Target, a thioredoxin family protein from Leptospira: MEIQLVYETTCPNKETTKRLIENILLTHGILTDIIEIDKDDPNAPNFAKNLSSPTILIDGKDIEEGTEGPGGNSCRLYKNESGKLSGIPPRHLLENAILEANRKIH

Starting binder, a nanobody (VHH): QVQLQESGGGLVQPGGSLRLSCAASGSTFIIYMMGWYRQVPGKERELVATILINGRTDFADSARGRFTISRGNAKNTVYLQMNNLKPEDTAVYYCWSLSDDPDNEVTWGQGTQVTVSS

A model of the two together, with the target as the first chain:
Amino acid sequence: MEIQLVYETTCPNKETTKRLIENILLTHGILTDIIEIDKDDPNAPNFAKNLSSPTILIDGKDIEEGTEGPGGNSCRLYKNESGKLSGIPPRHLLENAILEANRKIH
Amino acid sequence: QVQLQESGGGLVQPGGSLRLSCAASGSTFIIYMMGWYRQVPGKERELVATILINGRTDFADSARGRFTISRGNAKNTVYLQMNNLKPEDTAVYYCWSLSDDPDNEVTWGQGTQVTVSS
């Protein structure tokens, strides 16, 4: 399982999102590194340059299709279970995606 | 608590222009993202435009090329210039903001009505 965290430093949600992923991995005893990709790095992969911040890819697949941002030049909004918008993904969205990818290994 | 106050809505003929304004107050946090949603009665809200503190902008396909968004960061004010308005642009327009507050929740304005009618 490969976890990639695509981010932009203007959007301050990278560290909060990283801590959430780390907490989920620890809670479920999963040993996987988080690959951090700065989308504004000139050497960033081409696929990251059009992604909003933060975007989480698990085995190359976005955890949520149909983000609340219009394109790759904005901070991304996620809809939580109460219907409110936030700059970070809801835990259950991340946790479900991680556990599904982990089941495919085992 | 951040408070958002919209202004500039109204009635305009097709092909006309309006400029919406939204002023944020009461925040001790940096508002790093602002933007506009709109809601046609009976439909879900749709994103219109966003602007980051660094000046980056994004638009929904329906707005791209007709609308521009700008921000006065020192005043925490965002502007939406809407040109070549069409009847399908008729909606309530909601300003929204997101700060670096650890709570990380979007703040909404009360909305301003835009009506495009011949």
């Amino acid at each position: 399982m490969e976890i990639q965290l695509v981010y932009e430093t203007t959007c301050p949600n990278k560290e909060t999102t990283k801590r959430l992923i780390e907490n989920i991995l620890l809670t479920h005893g999963i040993l996987t590194d988080i690959i951090e990709i700065d989308k504004d790095d000139p050497n960033a992969p081409n696929f990251a340059k059009n992604l909003s911040s933060p975007t989480i890819l698990i085995d190359g697949k976005d955890i949520e299709e149909g983000t609340e941002g219009p394109g790759g030049n904005s901070c991304r909004l996620y809809k939580n279970e109460s219907g409110k918008l936030s700059g970070i993904p809801p835990r259950h969205l991340l946790e479900n995606a991680i556990l599904e990818a982990n089941r495919k290994i085992h | 608590q951040v408070q958002l106050q919209e202004s500039g809505g109204g009635l305009v003929q097709p092909g006309g222009s309006l400029r919406l304004s939204c002023a944020a107050s009461g925040s001790t946090f940096i508002i790093y993202m602002m933007g506009w949603y709109r809601q046609v009665p009976g439909k879900e809200r749709e994103l219109v435009a966003t602007i980051l503190i660094n000046g980056r902008t994004d638009f929904a396909d329906s707005a791209r090329g007709r609308f521009t968004i700008s921000r006065g960061n020192a005043k925490n004010t965002v502007y939406l210039q809407m040109n070549n308005l069409k009847p399908e642009d008729t909606a309530v327009y909601y300003c929204w903001s997101l700060s670096d507050d650890p709570d990380n929740e979007v703040t909404w304005g009360q909305g301003t009505q835009v009506t495009v009618s011949s």

Residues are numbered sequentially along each chain, not by an antibody scheme. The site is mostly loop. The nanobody's CDR1 lies against target Cys11, Pro12, Cys75 and helical Asn13. CDR2 meets target Glu8, Asp40 and the glycine-rich loop leading to Cys75, while CDR3 and nearby framework cover target Leu77 and the strand bearing Leu85.

Every structure here, and every gain or loss, is a computed estimate rather than a measurement. Each step makes one substitution in the incumbent, the best design so far, and is judged against it.

## Step 1: Arg56→Ser

With Arg56→Ser, predicted engagement of the target wanes. In CDR2, Arg56 packs against target Glu8 and forms salt bridges with Glu8 and Asp40, though it also sits near the like charge of target Lys39. The variant has no reliable pose, but serine is short and neutral, so losing the salt bridges probably outweighs any relief from repulsion.

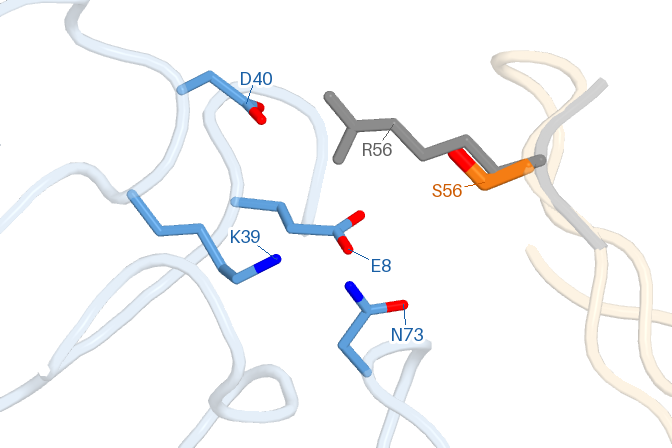
Arg56→Ser, with the old side chain in gray, the new one in orange, and target Glu8, Lys39 and Asp40 in blue. Dashes in these pictures mark polar contacts in a single prediction; the text goes by what most predictions agree on, which may be fewer bonds.

## Step 2: Thr50→Ile

In summary, Thr50→Ile is a predicted setback. This CDR2 threonine only grazes target Pro70 and Ser74. Isoleucine keeps the branched shape but trades the hydroxyl for more hydrocarbon, and the complex is no longer modelled with confidence. Light contact need not mean spare room.

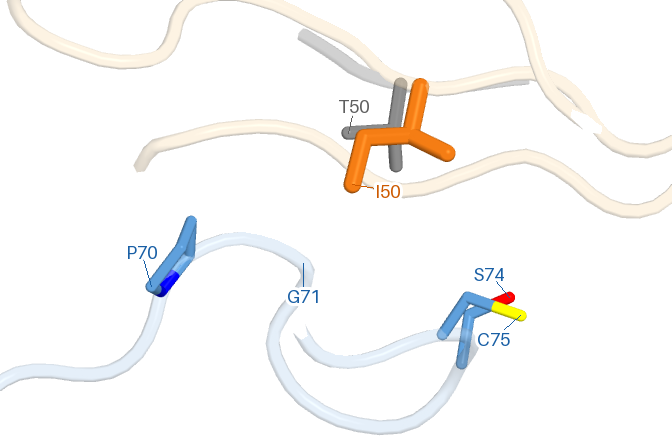
Thr50→Ile beside target Pro70, Ser74 and Cys75.

## Step 3: Tyr32→Trp

Here is how Tyr32→Trp comes out: it is expected to bind the target worse. Tyr32, in CDR1, rests on target Cys11, Pro12 and Cys75 and hydrogen-bonds to Asn13. Tryptophan is also aromatic, but it is broader and lacks the hydroxyl. Either difference could matter, and the uncertain pose cannot tell us which.

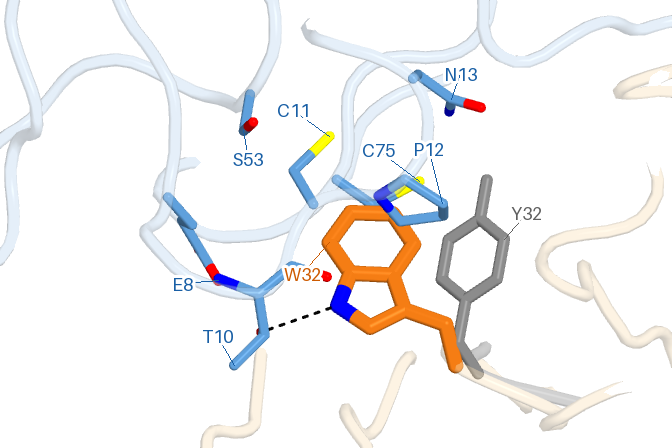
Tyr32→Trp with target Cys11, Pro12, Asn13 and Cys75.

## Step 4: Thr50→Gln

The effect of Thr50→Gln on predicted binding is strongly detrimental. Glutamine puts a longer polar chain where threonine brushes target Pro70 and Ser74, and no dependable pose emerges. Since polar and nonpolar replacements both lose, size looks a likelier problem than polarity.

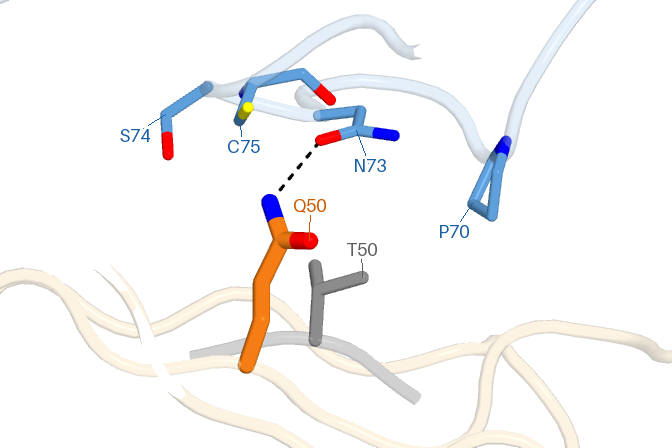
Thr50→Gln near target Pro70, Asn73 and Ser74.

## Step 5: Thr50→Leu

Modelled engagement falls sharply with Thr50→Leu. Again the placement is too uncertain to show what replaces threonine's faint contact with the target loop. Leucine, like glutamine, lacks threonine's branch next to the backbone, while isoleucine keeps it and loses less. I infer that this position prefers a compact, beta-branched residue.

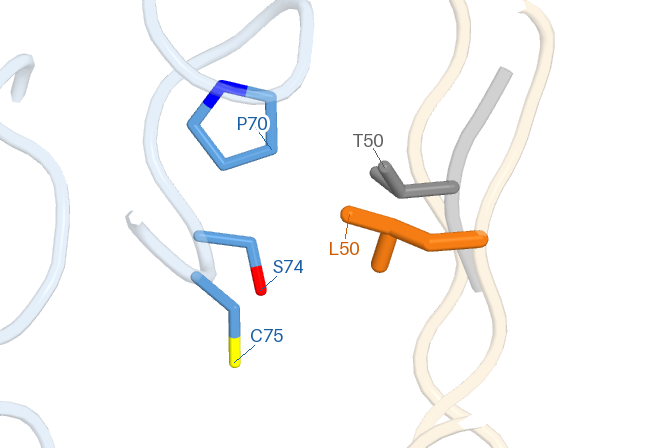
Thr50→Leu with target Pro70, Ser74 and Cys75.

## Step 6: Val106→Arg

Val106→Arg amounts to a large predicted setback. In CDR3, Val106 packs against target Leu77 and Leu85, and its main chain hydrogen-bonds to that of Leu85. The arginine variant cannot be placed convincingly. A long, charged side chain presumably fits poorly against these leucines and may disturb the backbone pairing too.

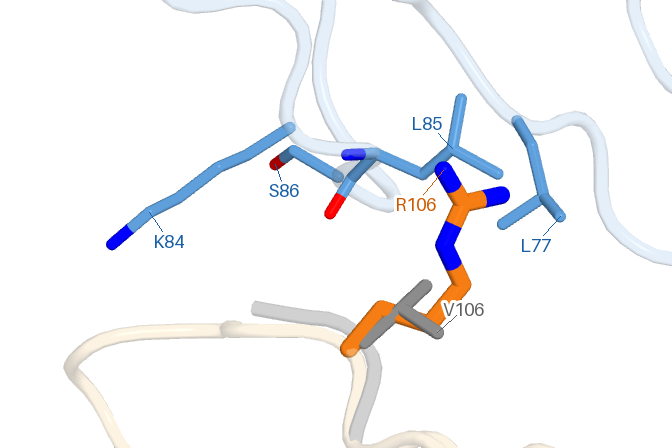
Val106→Arg, laid onto the earlier design's pose, with target Leu77 and Leu85.

## Step 7: Asp100→Trp

As for Asp100→Trp, it is predicted to bind worse. Asp100 of CDR3 leans on target Pro12. Aromatic rings often stack well on proline, yet this variant yields no trustworthy pose. The original contact does not explain the loss.

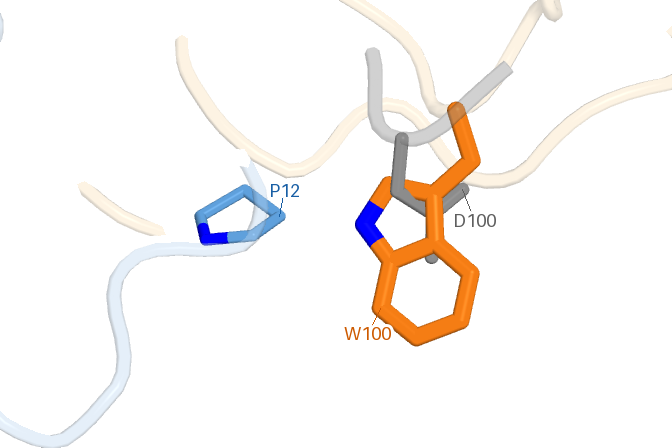
Asp100→Trp next to target Pro12.

## Step 8: Arg56→Gly

The computed effect of Arg56→Gly on binding is very unfavorable. Like serine, glycine cannot make arginine's salt bridges to target Glu8 and Asp40, and the binder's position becomes uncertain. Extra flexibility in CDR2 may be why it fares even worse than serine.

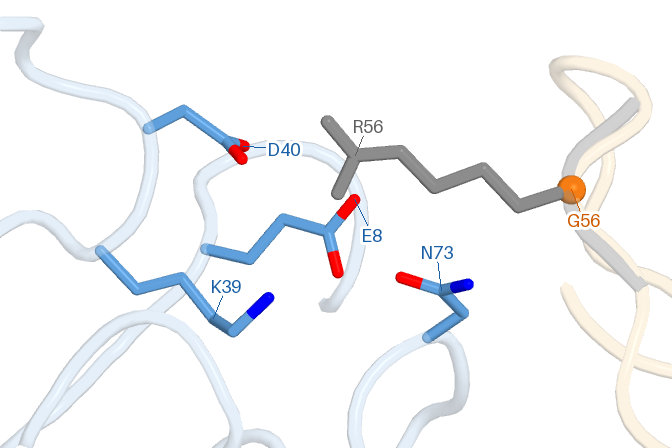
Arg56→Gly, laid onto the earlier design's pose, with target Glu8, Lys39 and Asp40.

## Step 9: Asn104→Gly

Engagement of the target by the Asn104→Gly variant is predicted to weaken. In CDR3, Asn104 hydrogen-bonds to target Asn13 and, through its backbone, to Ser86. Glycine removes the polar side chain and may loosen the loop, though the resulting pose is too doubtful to confirm that. The starting design is still the incumbent.

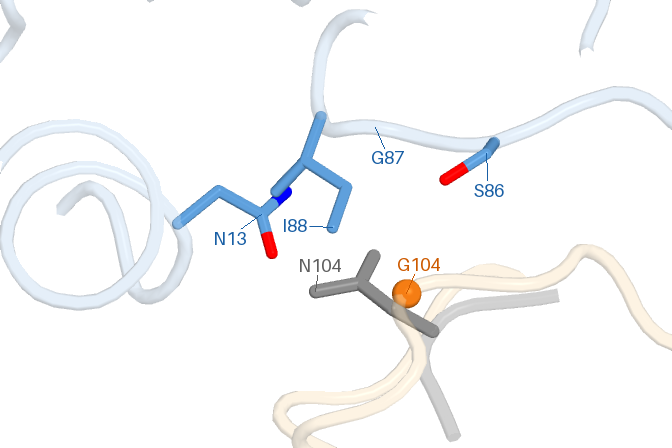
Asn104→Gly with target Asn13, Ser86 and Gly87.

## Step 10: Met33→Ala

The verdict on Met33→Ala is a predicted improvement, and it becomes the incumbent. Met33 in CDR1 touches target Cys75 and Leu77, whereas alanine reaches only Cys75. Binder Tyr32 gains a hydrogen bond to target Glu8, while binder Asn54 loses its hydrogen bond and packing with target Thr10, and binder Asp58 leaves target Pro70. The smaller side chain may let the nanobody settle into a better fit, despite the lost contacts.

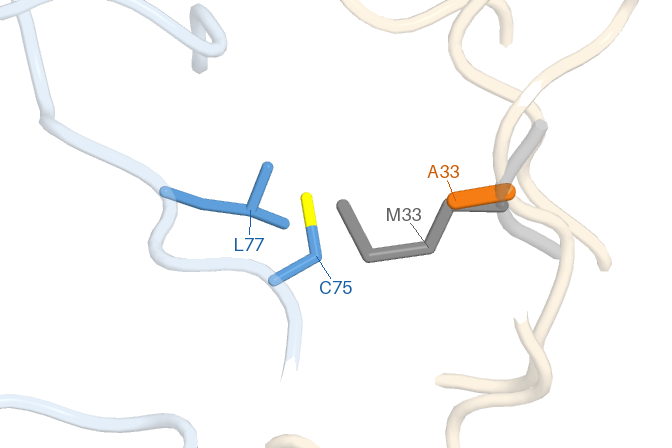
Met33→Ala beside target Cys75 and Leu77.

## Step 11: Asp58→Glu

Here is where Asp58→Glu lands: it is modelled to bind worse than the Ala33 incumbent. There, Asp58 of CDR2 hydrogen-bonds to the backbone of target Gly72 and Asn73. Glutamate packs against Gly71, Gly72 and Ser74 but makes neither bond. The charge is unchanged, so the extra methylene probably carries the carboxylate out of position.

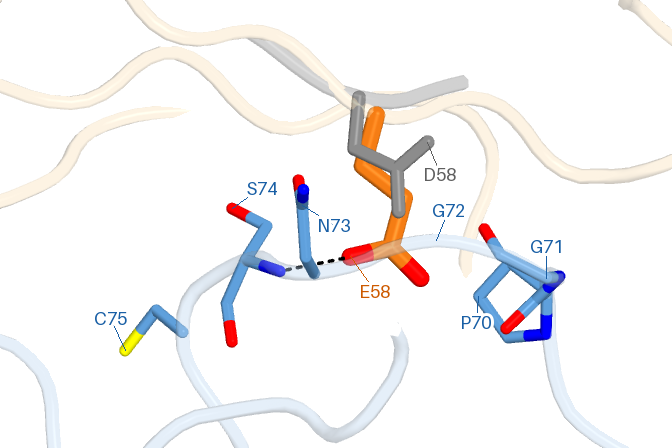
Asp58→Glu along the target loop from Pro70 to Cys75.

## Step 12: Asn104→Ser

The effect of Asn104→Ser on predicted binding is favorable, and it is carried forward with Ala33. In the incumbent, Asn104 no longer bonds to target Asn13. It packs on target Ile88, and its backbone bonds to Ser86 and Gly87. Serine keeps these contacts, recovers the bond to Asn13 and adds one from its side chain to the Gly87 backbone. A short hydroxyl seems to suit this spot, offering bonds that glycine could not.

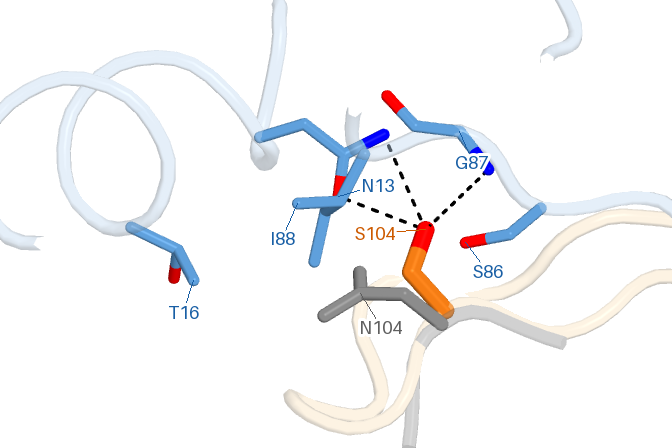
Asn104→Ser with target Asn13, Ser86, Gly87 and Ile88.

## Step 13: Leu52→Gln

Computed engagement declines with Leu52→Gln. Leu52 of CDR2 packs against target Glu8, Ser74 and Cys75. Glutamine stays against the latter two and hydrogen-bonds to Glu8 and the Cys75 backbone. However, binder Tyr32 and Asn54 both lose their bonds to Glu8, and Tyr32 leaves target Cys11. A new bond from Tyr32 to target Asn13 and packing of binder Arg56 on Glu8 do not compensate. Glutamine appears to compete with its own neighbors for Glu8.

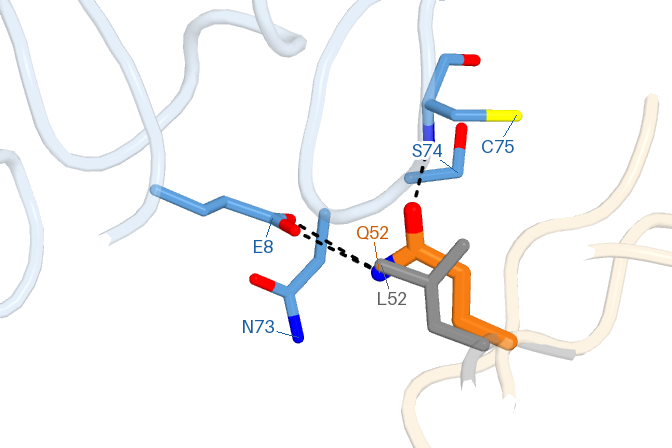
Leu52→Gln among target Glu8, Ser74 and Cys75.

## Step 14: Ala33→Pro

In sum, Ala33→Pro is a major predicted setback. Alanine sits against target Cys75, and with proline no credible pose is found. Smallness alone seems insufficient here: proline restricts the backbone and removes its amide hydrogen, which could distort CDR1 right beside Tyr32.

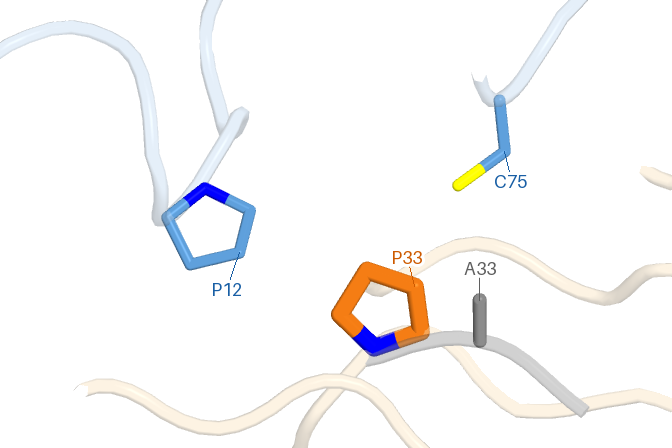
Ala33→Pro near target Pro12 and Cys75.

## Step 15: Tyr32→Gln

The upshot for Tyr32→Gln is that it is expected to bind much worse. Tyrosine hydrogen-bonds to target Glu8 and covers Cys11, Pro12 and Cys75, but glutamine retains only Pro12. Binder Leu52 also loses target Ser74, although binder Leu98 picks up target Gly87. Taken with the tryptophan result, this suggests a need for tyrosine's particular combination of a modest ring and a polar tip.

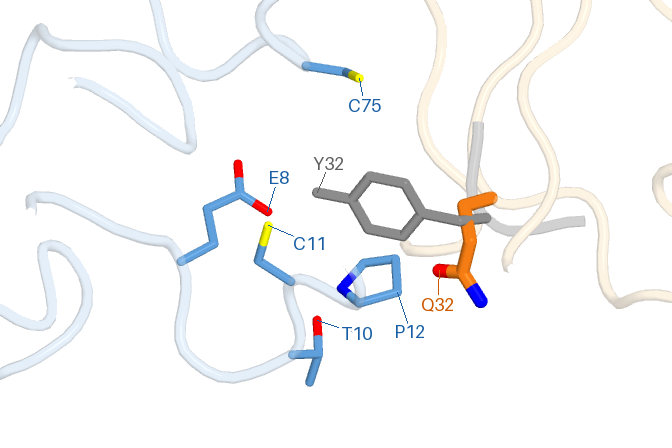
Tyr32→Gln with target Glu8, Cys11, Pro12 and Cys75.

## Step 16: Val106→Phe

Val106→Phe has a severely detrimental effect on modelled binding. Phenylalanine is hydrophobic, as target Leu77 and Leu85 would seem to want, but the binder's placement becomes unreliable. With arginine also losing heavily, bulk is the likely common cause. Valine may be just small enough to pack while its backbone pairs with Leu85.

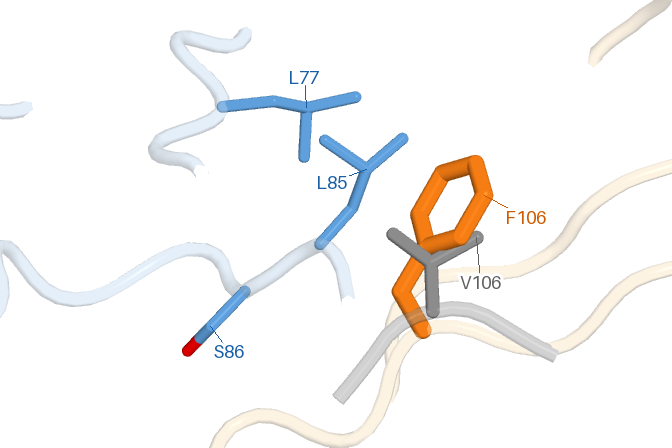
Val106→Phe against target Leu77, Leu85 and Ser86.

## Step 17: Asp103→Gly

With Asp103→Gly, predicted engagement strengthens, and the substitution is kept. Asp103 of CDR3 hardly reaches target Ser86, whereas glycine's backbone hydrogen-bonds to target Asn13. Binder Glu105 gains packing on target Lys84, while binder Ser104 gives up its bond to Asn13 and its backbone bonds to Ser86 and Gly87. Glycine probably lets the loop take a new path, though this exchange of contacts does not fully explain the gain.

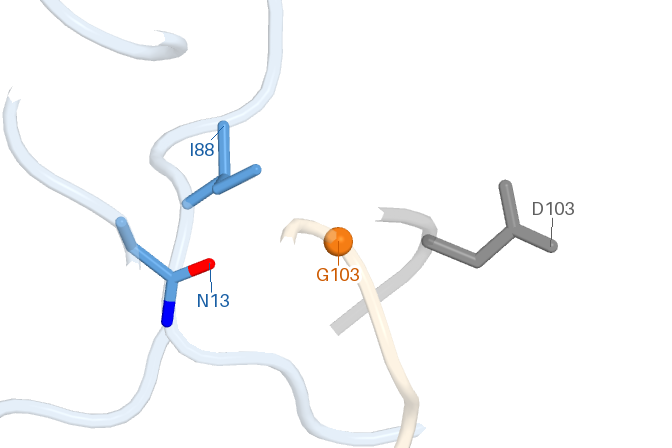
Asp103→Gly with target Asn13 and Ile88.

## The best design and what the target wants

The best design carries Met33→Ala + Asp103→Gly + Asn104→Ser: QVQLQESGGGLVQPGGSLRLSCAASGSTFIIYAMGWYRQVPGKERELVATILINGRTDFADSARGRFTISRGNAKNTVYLQMNNLKPEDTAVYYCWSLSDDPGSEVTWGQGTQVTVSS

Its predicted binding is far better than that of the starting nanobody, and its interface is modelled with moderate confidence.

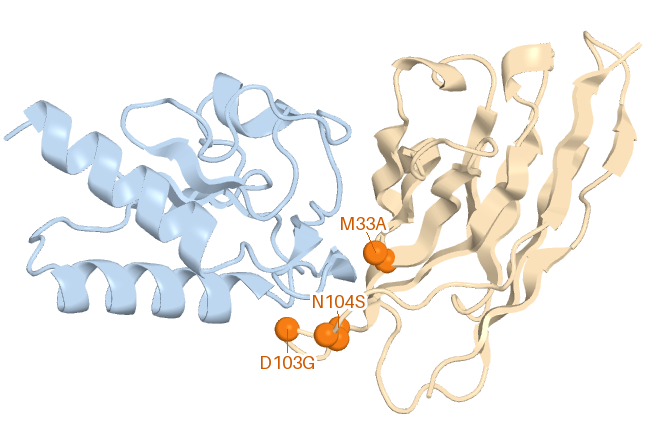
The final complex, with the target in pale blue, the binder in pale orange and the side chains that differ from the start as orange spheres.

Around target Cys11, Pro12 and Cys75, the predictions favor tyrosine at binder position 32, with its hydroxyl reaching target Glu8, and a small, non-proline residue at 33. In CDR2 they favor compact Thr50, nonpolar Leu52, Arg56 for the salt bridges to target Glu8 and Asp40, and the short carboxylate of Asp58 against the backbone of target Asn73.

At target Leu77 and Leu85, they favor valine at binder position 106, with its backbone paired to Leu85. Binder Tyr37, Trp96 and Trp108 complete that hydrophobic patch, and Glu105 bonds to target Asn80, though none of these was varied. Near target Asn13, glycine is favored at 103 and serine at 104, although serine earned its place through contacts that changed once Gly103 arrived.

The predictions argue against enlarging binder positions 50, 58, 100 or 106, replacing Tyr32, stripping the side chain from 56 or 104, or putting a polar competitor for target Glu8 at 52. Every predicted gain comes from a smaller side chain in CDR1 or CDR3, made while the anchoring tyrosine, arginine and valine stay in place.